The target was a SpoVT-AbrB domain-containing protein from Sphingomonas.

Target sequence: MDGNELERIAGPHDSKAAKIRALNEAGVSTTDISTFLGIRYQHTYNVLLRAGRIKRDSDTGEQAPVLALDVGSDGTVVLPASVLDDFDLQQGGQLFVRQTPDGLLLMPRQAAIAEMARVAAERMPEHASLLKSLLQGYTD

Starting nanobody, numbered sequentially along the chain: QVQLVESGGGLVQAGGSLRLSCAASGSISNIAIMGWYRQAPGKQRELVAAIIGSDNTGYADSVKGRFTLSRDNAKNTVYLQMNSLKPEDTAVYYCNVLLLGGYWGQGTQVTVSS

In silico complex, binder last:
């Protein structure tokens, strides 16, 4: 599908989400929609996921791409914008790290809290009611 | 790694109060779950109260309404206020970071006489 036809399909719509949905209905791939609109693949993917047009990668067995990150001699790592967008960290914030046998798991604050409470409830099922109450009302 | 030291135990009559302290030797992440456990003679160690963040707490049914956890970030200390104590609250009390396996301190003895 050429760019003139893509513009014809997307042009009448006022928002990027509406453009994404219209292009998807016309059979345009997630990758080609992203390229045409000049937006990140993950943004297009999330719009289509919310619209019920695609399944999560875990549902299909596909994995997110592997990124190479340089570690400076001072231990510095610069996260690319795509990673920051996925965790809503474009304005800064905090990541939490857990060392695993295969590497490092980086999590934003709420994911880290949920992971800790979930593992705690799994390991101490006799205290599940107490541990569940820790998450009620926790939104930070 | 963090060392946790329990204090504040003692002998008290039923209906009395005690305040236990759990002082940390290093920084504890504000996403860590801090818990108070107790172990009575011949019984398994049980989790009675837990706190995450500044003020999100949970309690076992046996102590709910009588025990209150609080955290003083400036002193790097977690407190367990125990009110309306009963003889069945008699135990050694331990604090720990949940999921940090195997690192139990000496605890602090609480004895509630009738």

Every structure and binding outcome here was computed; none was measured.

The first candidate changed binder Ile52 to Ala in CDR2. The starting design had no reliable pose from which to read the isoleucine's contacts. Computed binding went up, and this candidate became the parent. Ala52 packed against target Tyr138, suggesting that a smaller side chain let the loop settle beside the aromatic ring.

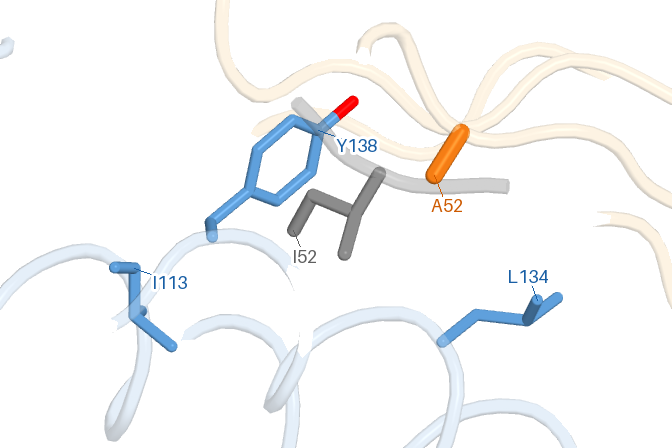
Ile52 to Ala near target Ile113, Leu134 and Tyr138, with the old side chain gray, the new one orange and target residues blue. The close-ups each come from a single predicted structure, whose polar contacts are dashed; the description keeps to bonds found in a majority of the models.

Next door, Gly53 to Glu replaced a residue whose backbone hydrogen-bonded to target Tyr138. By the model, this candidate was less likely to bind. It had no dependable pose, perhaps because the close backbone approach needed glycine's flexibility or left no room for a charged side chain.

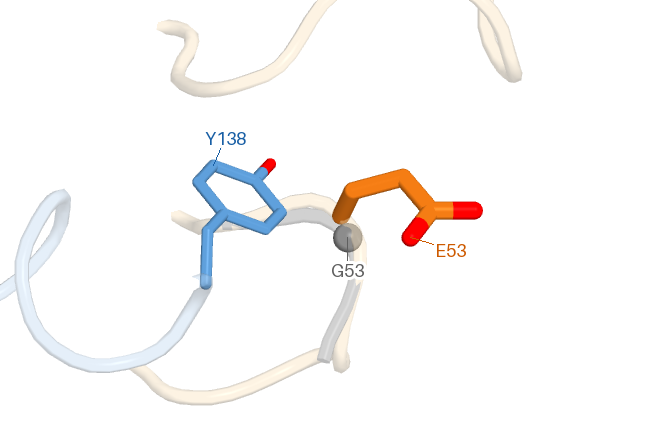
Gly53 to Glu beside target Tyr138, with the variant laid onto the parent's pose.

Ala50 to Glu, also in CDR2, altered a residue that grazed target Leu131 and Leu134. Computed binding fell sharply, and the model could not place the binder with confidence. A carboxylate facing these helical leucines would probably have shed water without finding a polar partner.

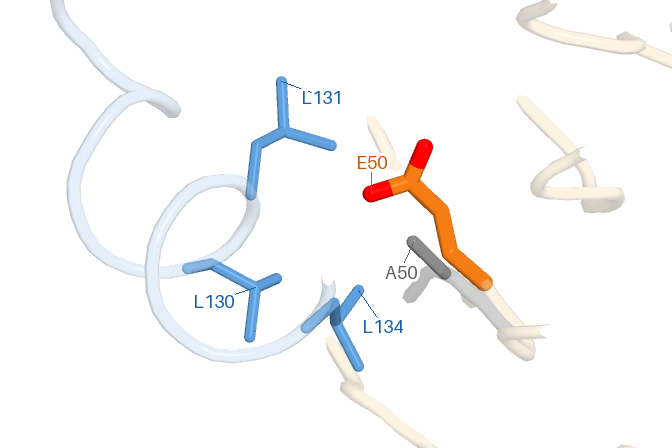
Ala50 to Glu near target Leu130, Leu131 and Leu134.

The next candidate paired Ile31 to Trp in CDR1 with Gly58 to Ile in CDR2. Ile31 had packed against target Phe96, Met116 and Tyr138, while Gly58 had brushed Leu130 and Leu134. Computed binding went down, and no reliable pose emerged. Added bulk at either site could have been responsible, and this candidate alone could not distinguish them.

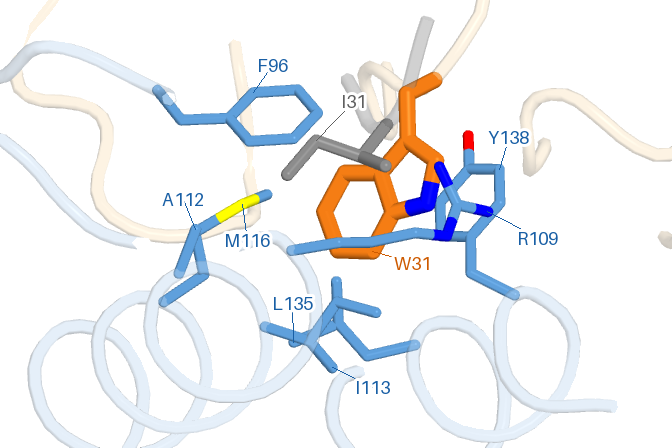
Ile31 to Trp, laid onto the parent's pose, among target residues including Phe96, Met116 and Tyr138.

Asn30 to Gln and Ala32 to Pro came together in CDR1. Asn30 had lightly touched target Gln94, Phe96, Arg109 and Tyr138, and the Ala32 backbone had hydrogen-bonded to Tyr138. Predicted binding was about the same, so the parent stayed.

The pose shifted, however. Gln30 skimmed Gln94 and Phe96, and Pro32 packed against Phe96 and Met116 as binder Ile31 lost its packing. The binder's Ser29 backbone gained a hydrogen bond to Arg109, and its Ile33 met Ile113 and Met116. The loop seemed to have traded one set of contacts for a comparable one.

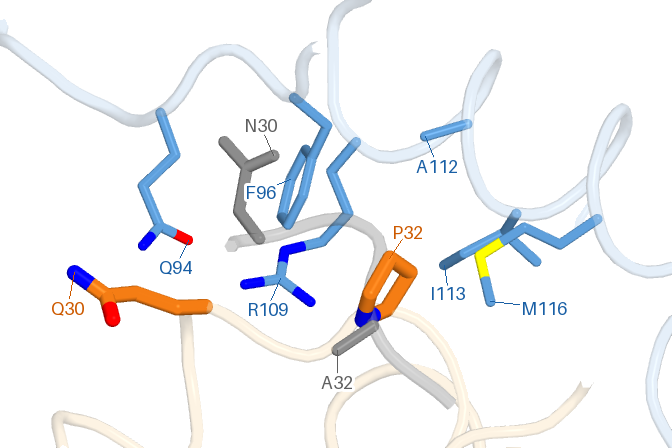
Ala32 to Pro and Asn30 to Gln near target Gln94, Phe96 and Met116, with the old binder laid onto the new pose.

Thr57 to Phe enlarged a CDR2 residue in marginal contact with target Leu134. The model found the candidate about as likely to bind as the parent. The ring still only grazed Leu134. Binder Ala52 and Asn56 gained packing on that leucine, and Asn56 hydrogen-bonded to its backbone, but binder Leu100 left Phe96, possibly offsetting the gains.

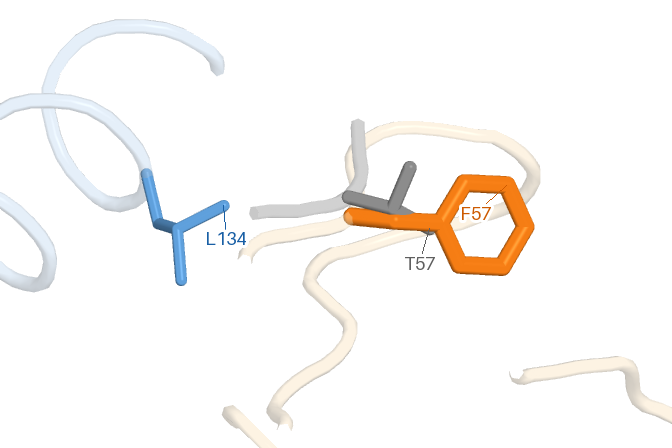
Thr57 to Phe beside target Leu134.

Ile31 to Trp was then tried alone, again replacing the side chain that packed against target Phe96, Met116 and Tyr138. Computed binding dropped. The pose was again uncertain, so tryptophan was enough to cause a loss without the substitution at 58. Its indole was probably too large for this hydrophobic site.

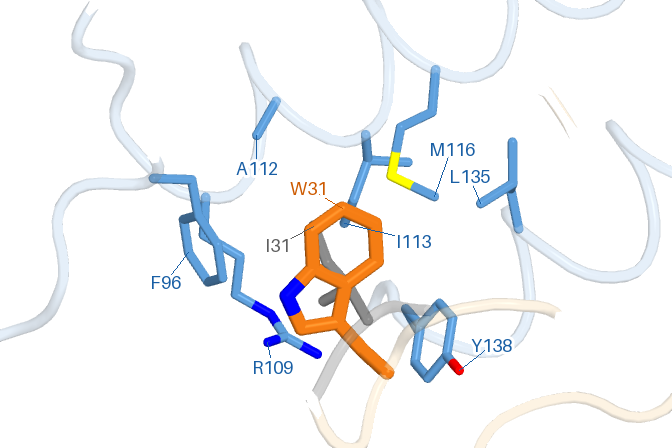
Ile31 to Trp alone, laid onto the parent's pose, near target Phe96, Ile113, Met116 and Tyr138.

In CDR3, Gly102 to Met added a side chain where there had been no consistent target contact. Computed binding rose sharply, making this the new parent. Met102 packed against target Arg123 and Met124. Binder Leu98 gained packing on Met116 and Val119, and the Leu100 backbone hydrogen-bonded to target Arg98, although Ala32 lost its bond to Tyr138. The flexible, nonpolar methionine likely covered unused surface, including the arginine's aliphatic stem, and helped seat the whole loop.

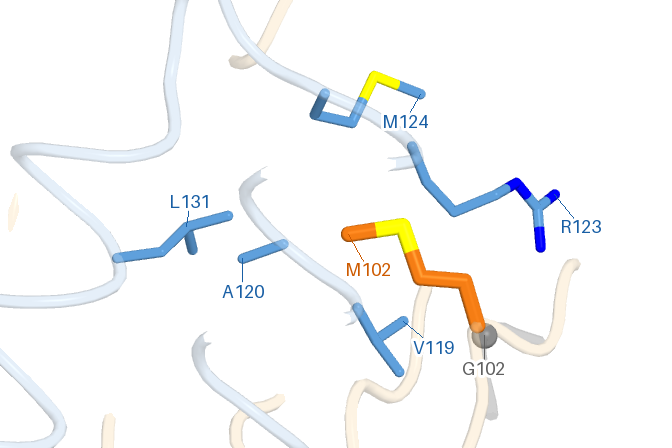
Gly102 to Met near target Val119, Ala120, Arg123, Met124 and Leu131.

Tyr59 to Phe removed the hydroxyl from a CDR2 residue that just reached target Leu130. Computed binding held level. Phe59 kept the same faint contact, suggesting that the hydroxyl had contributed little.

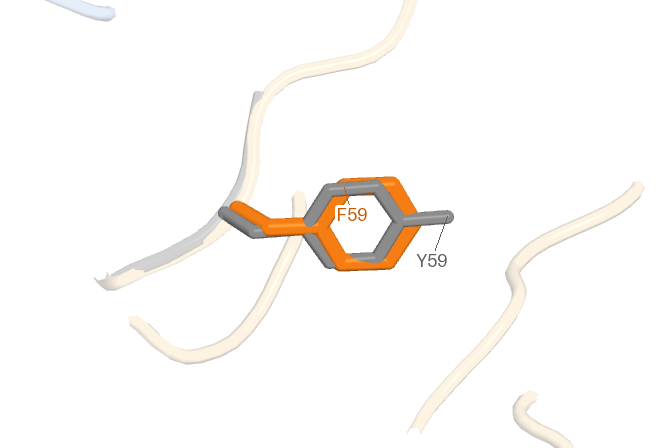
Tyr59 to Phe, with no target residue close enough to be drawn.

Tyr59 to Ile replaced that same ring, at the fringe of target Leu130, with a branched side chain. Again the predicted binding hardly moved. Ile59 made no lasting contact, so the position appeared peripheral, and neither substitution was kept.

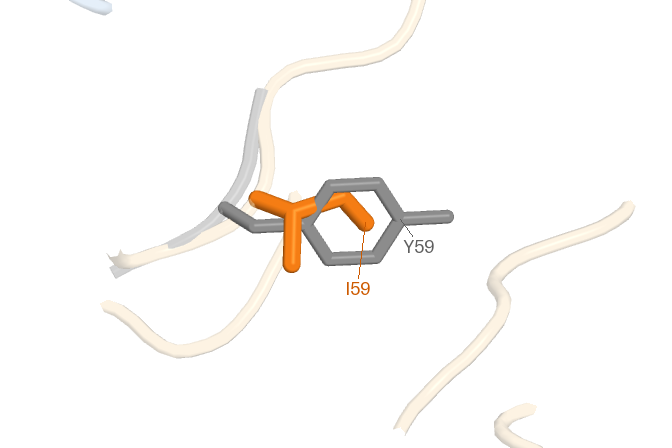
Tyr59 to Ile, with no target residue within drawing range.

Another candidate combined Ser29 to Phe in CDR1 with Leu99 to Met in CDR3. Ser29 had rested against target Phe96, and Leu99 against Met116. By the model it was more likely to bind, and both substitutions passed into the parent.

Phe29 packed on Phe96, and binder Asn30 gained a hydrogen bond to Gln94. Met99 only brushed Met116, and binder Leu98 lost its packing there. A larger, aromatic partner for Phe96 was a plausible source of the gain, but neither substitution was tested alone.

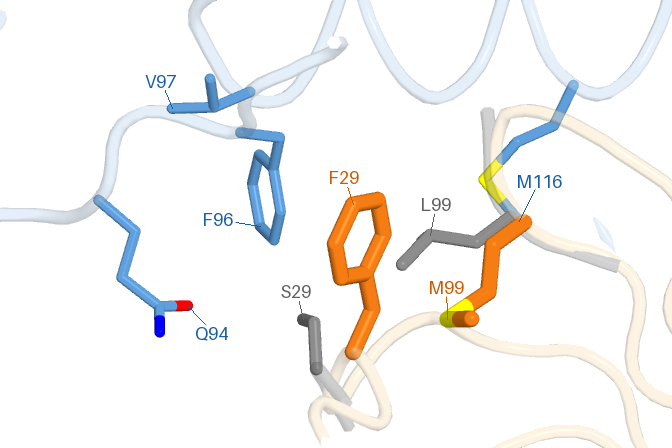
Ser29 to Phe and Leu99 to Met near target Gln94, Phe96, Val97 and Met116.

Ile31 to Ala shortened the residue that packed against target Phe96, Met116 and Tyr138 and now also hydrogen-bonded to Tyr138 through its backbone. Computed binding went down. Ala31 touched Ile113 and Tyr138 but lost Phe96, Met116 and the hydrogen bond. Binder Asn30 gained contacts with Gln94 and Arg109, while Leu100 lost its backbone bond to Arg98. Alanine probably left the site underfilled.

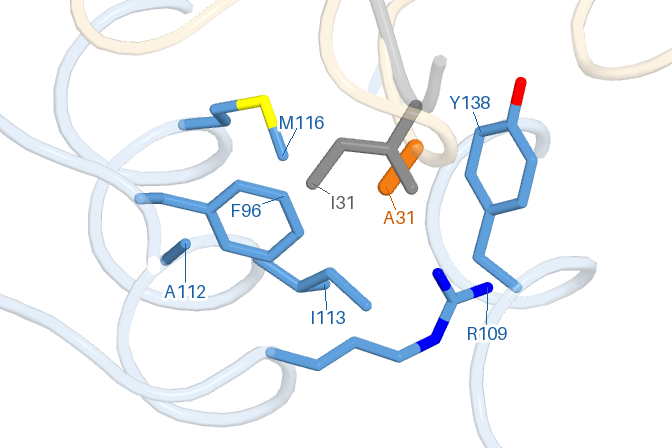
Ile31 to Ala near target Phe96, Ile113, Met116 and Tyr138.

Leu100 to Tyr altered a CDR3 residue that packed against target Arg98, Met107, Ala112 and Glu115, with a backbone hydrogen bond to Arg98. The model judged this candidate less likely to bind. Tyr100 kept those packing partners and added Val97, and binder Trp104 reached Met124, but the hydrogen bond disappeared. The larger ring may have nudged the backbone away from the target strand.

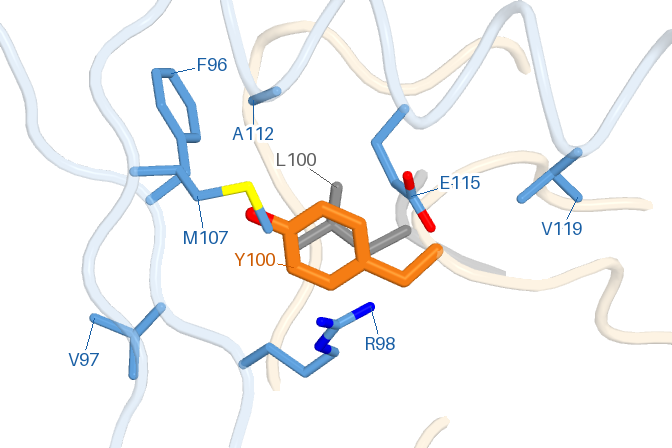
Leu100 to Tyr among target residues including Val97, Arg98, Met107, Ala112 and Glu115.

Ile31 to Tyr put a phenol in place of the side chain nestled among target Phe96, Met116 and Tyr138. Computed binding fell steeply. Tyr31 retained Phe96 and Tyr138, including the backbone bond, and both packed against and hydrogen-bonded to Arg109, but it lost Met116. Binder Asn30 lost its bond to Gln94, while Trp104 gained Met124. The ring likely fitted worse than compact isoleucine, though the contacts did not explain the size of the drop.

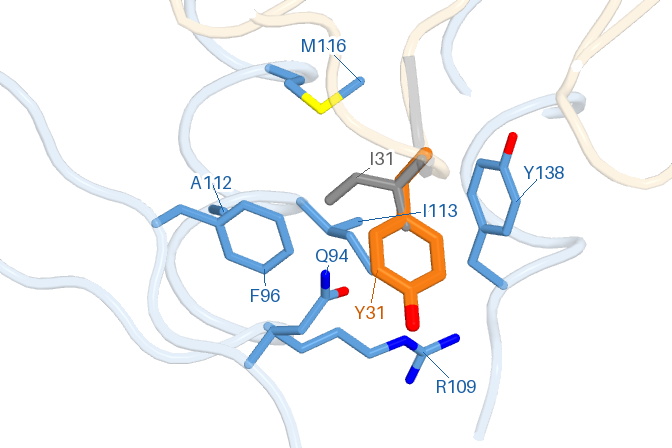
Ile31 to Tyr near target Gln94, Phe96, Arg109, Met116 and Tyr138.

Phe29 to Ile was combined with Ile31 to Met. Both old residues had packed against target Phe96, and Ile31 had also engaged Met116 and Tyr138. The candidate was less likely to bind, by the model. Ile29 still met Phe96, and Met31 kept the old packing and added Arg109 and Ile113, but lost the backbone bond to Tyr138. Either the missing ring at 29 or the more flexible chain at 31 could have been the cause.

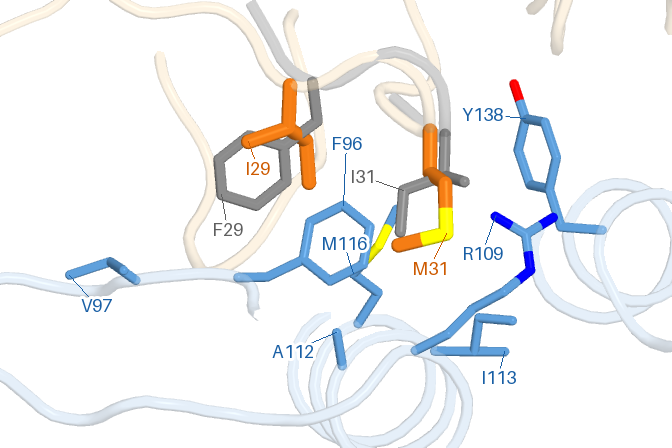
Ile31 to Met and Phe29 to Ile near target Phe96, Arg109, Ile113, Met116 and Tyr138.

Asn56 to Ser and Thr57 to Arg changed neighboring CDR2 residues that grazed target Leu134, with Asn56 also brushing Gly137. Computed binding was essentially unchanged, and the parent stayed. Both new residues only skimmed Leu134, consistent with a tolerant edge of the interface.

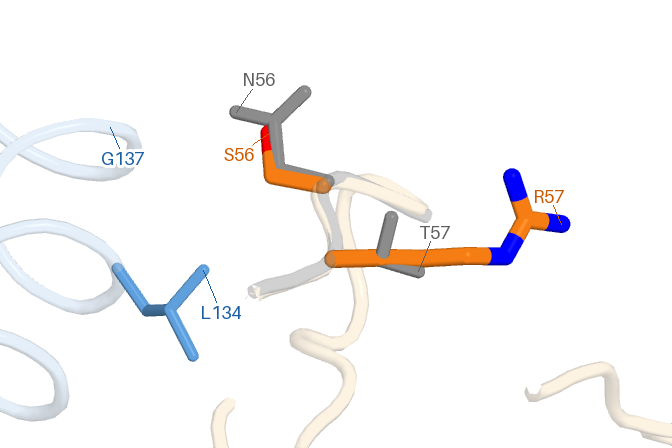
Asn56 to Ser and Thr57 to Arg near target Leu134 and Gly137.

The best design carried Ser29 to Phe, Ile52 to Ala, Leu99 to Met and Gly102 to Met. By the model it was far more likely to bind than the starting nanobody, and its interface was confidently predicted.

Final sequence: QVQLVESGGGLVQAGGSLRLSCAASGSIFNIAIMGWYRQAPGKQRELVAAIAGSDNTGYADSVKGRFTLSRDNAKNTVYLQMNSLKPEDTAVYYCNVLMLGMYWGQGTQVTVSS

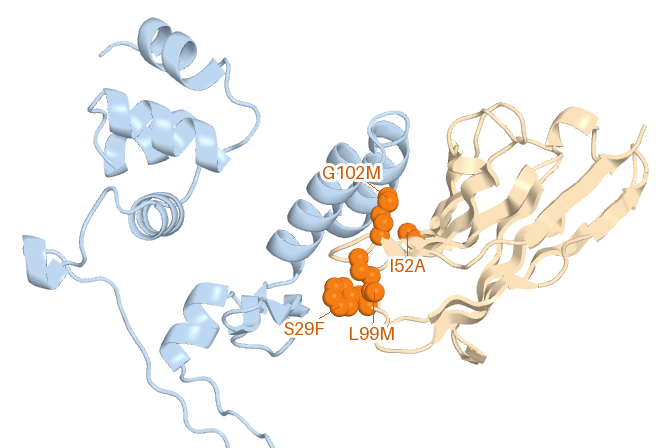
The final complex, with the target pale blue, the binder pale orange and side chains that differ from the start as orange spheres.

The predictions favored a largely hydrophobic interface secured by backbone hydrogen bonds. In CDR1, isoleucine at 31 suited target Phe96, Met116 and Tyr138 better than smaller or aromatic replacements. Binder Phe29 lay against Phe96, Asn30 bonded to Gln94, and Ile33 covered Leu134 and Leu135. In CDR2, small residues were favored: Ala50 near the target's leucines, and Ala52 and Gly53 against Tyr138.

In CDR3, the model favored a flexible, nonpolar side chain at 102 to cover target Arg123 and Met124, and leucine at 100, with its backbone bonded to target Arg98. Binder Leu98 added packing on Val119. From the framework, Tyr37 met Met124 and Leu47 met His127 and Leu130, though neither binder position was varied.

The substitutions tried at 56, 57 and 59 made little predicted difference. The predictions argued against glutamate at 50 or 53, alanine, tryptophan or tyrosine at 31, and tyrosine at 100, even where a substitution brought extra contacts.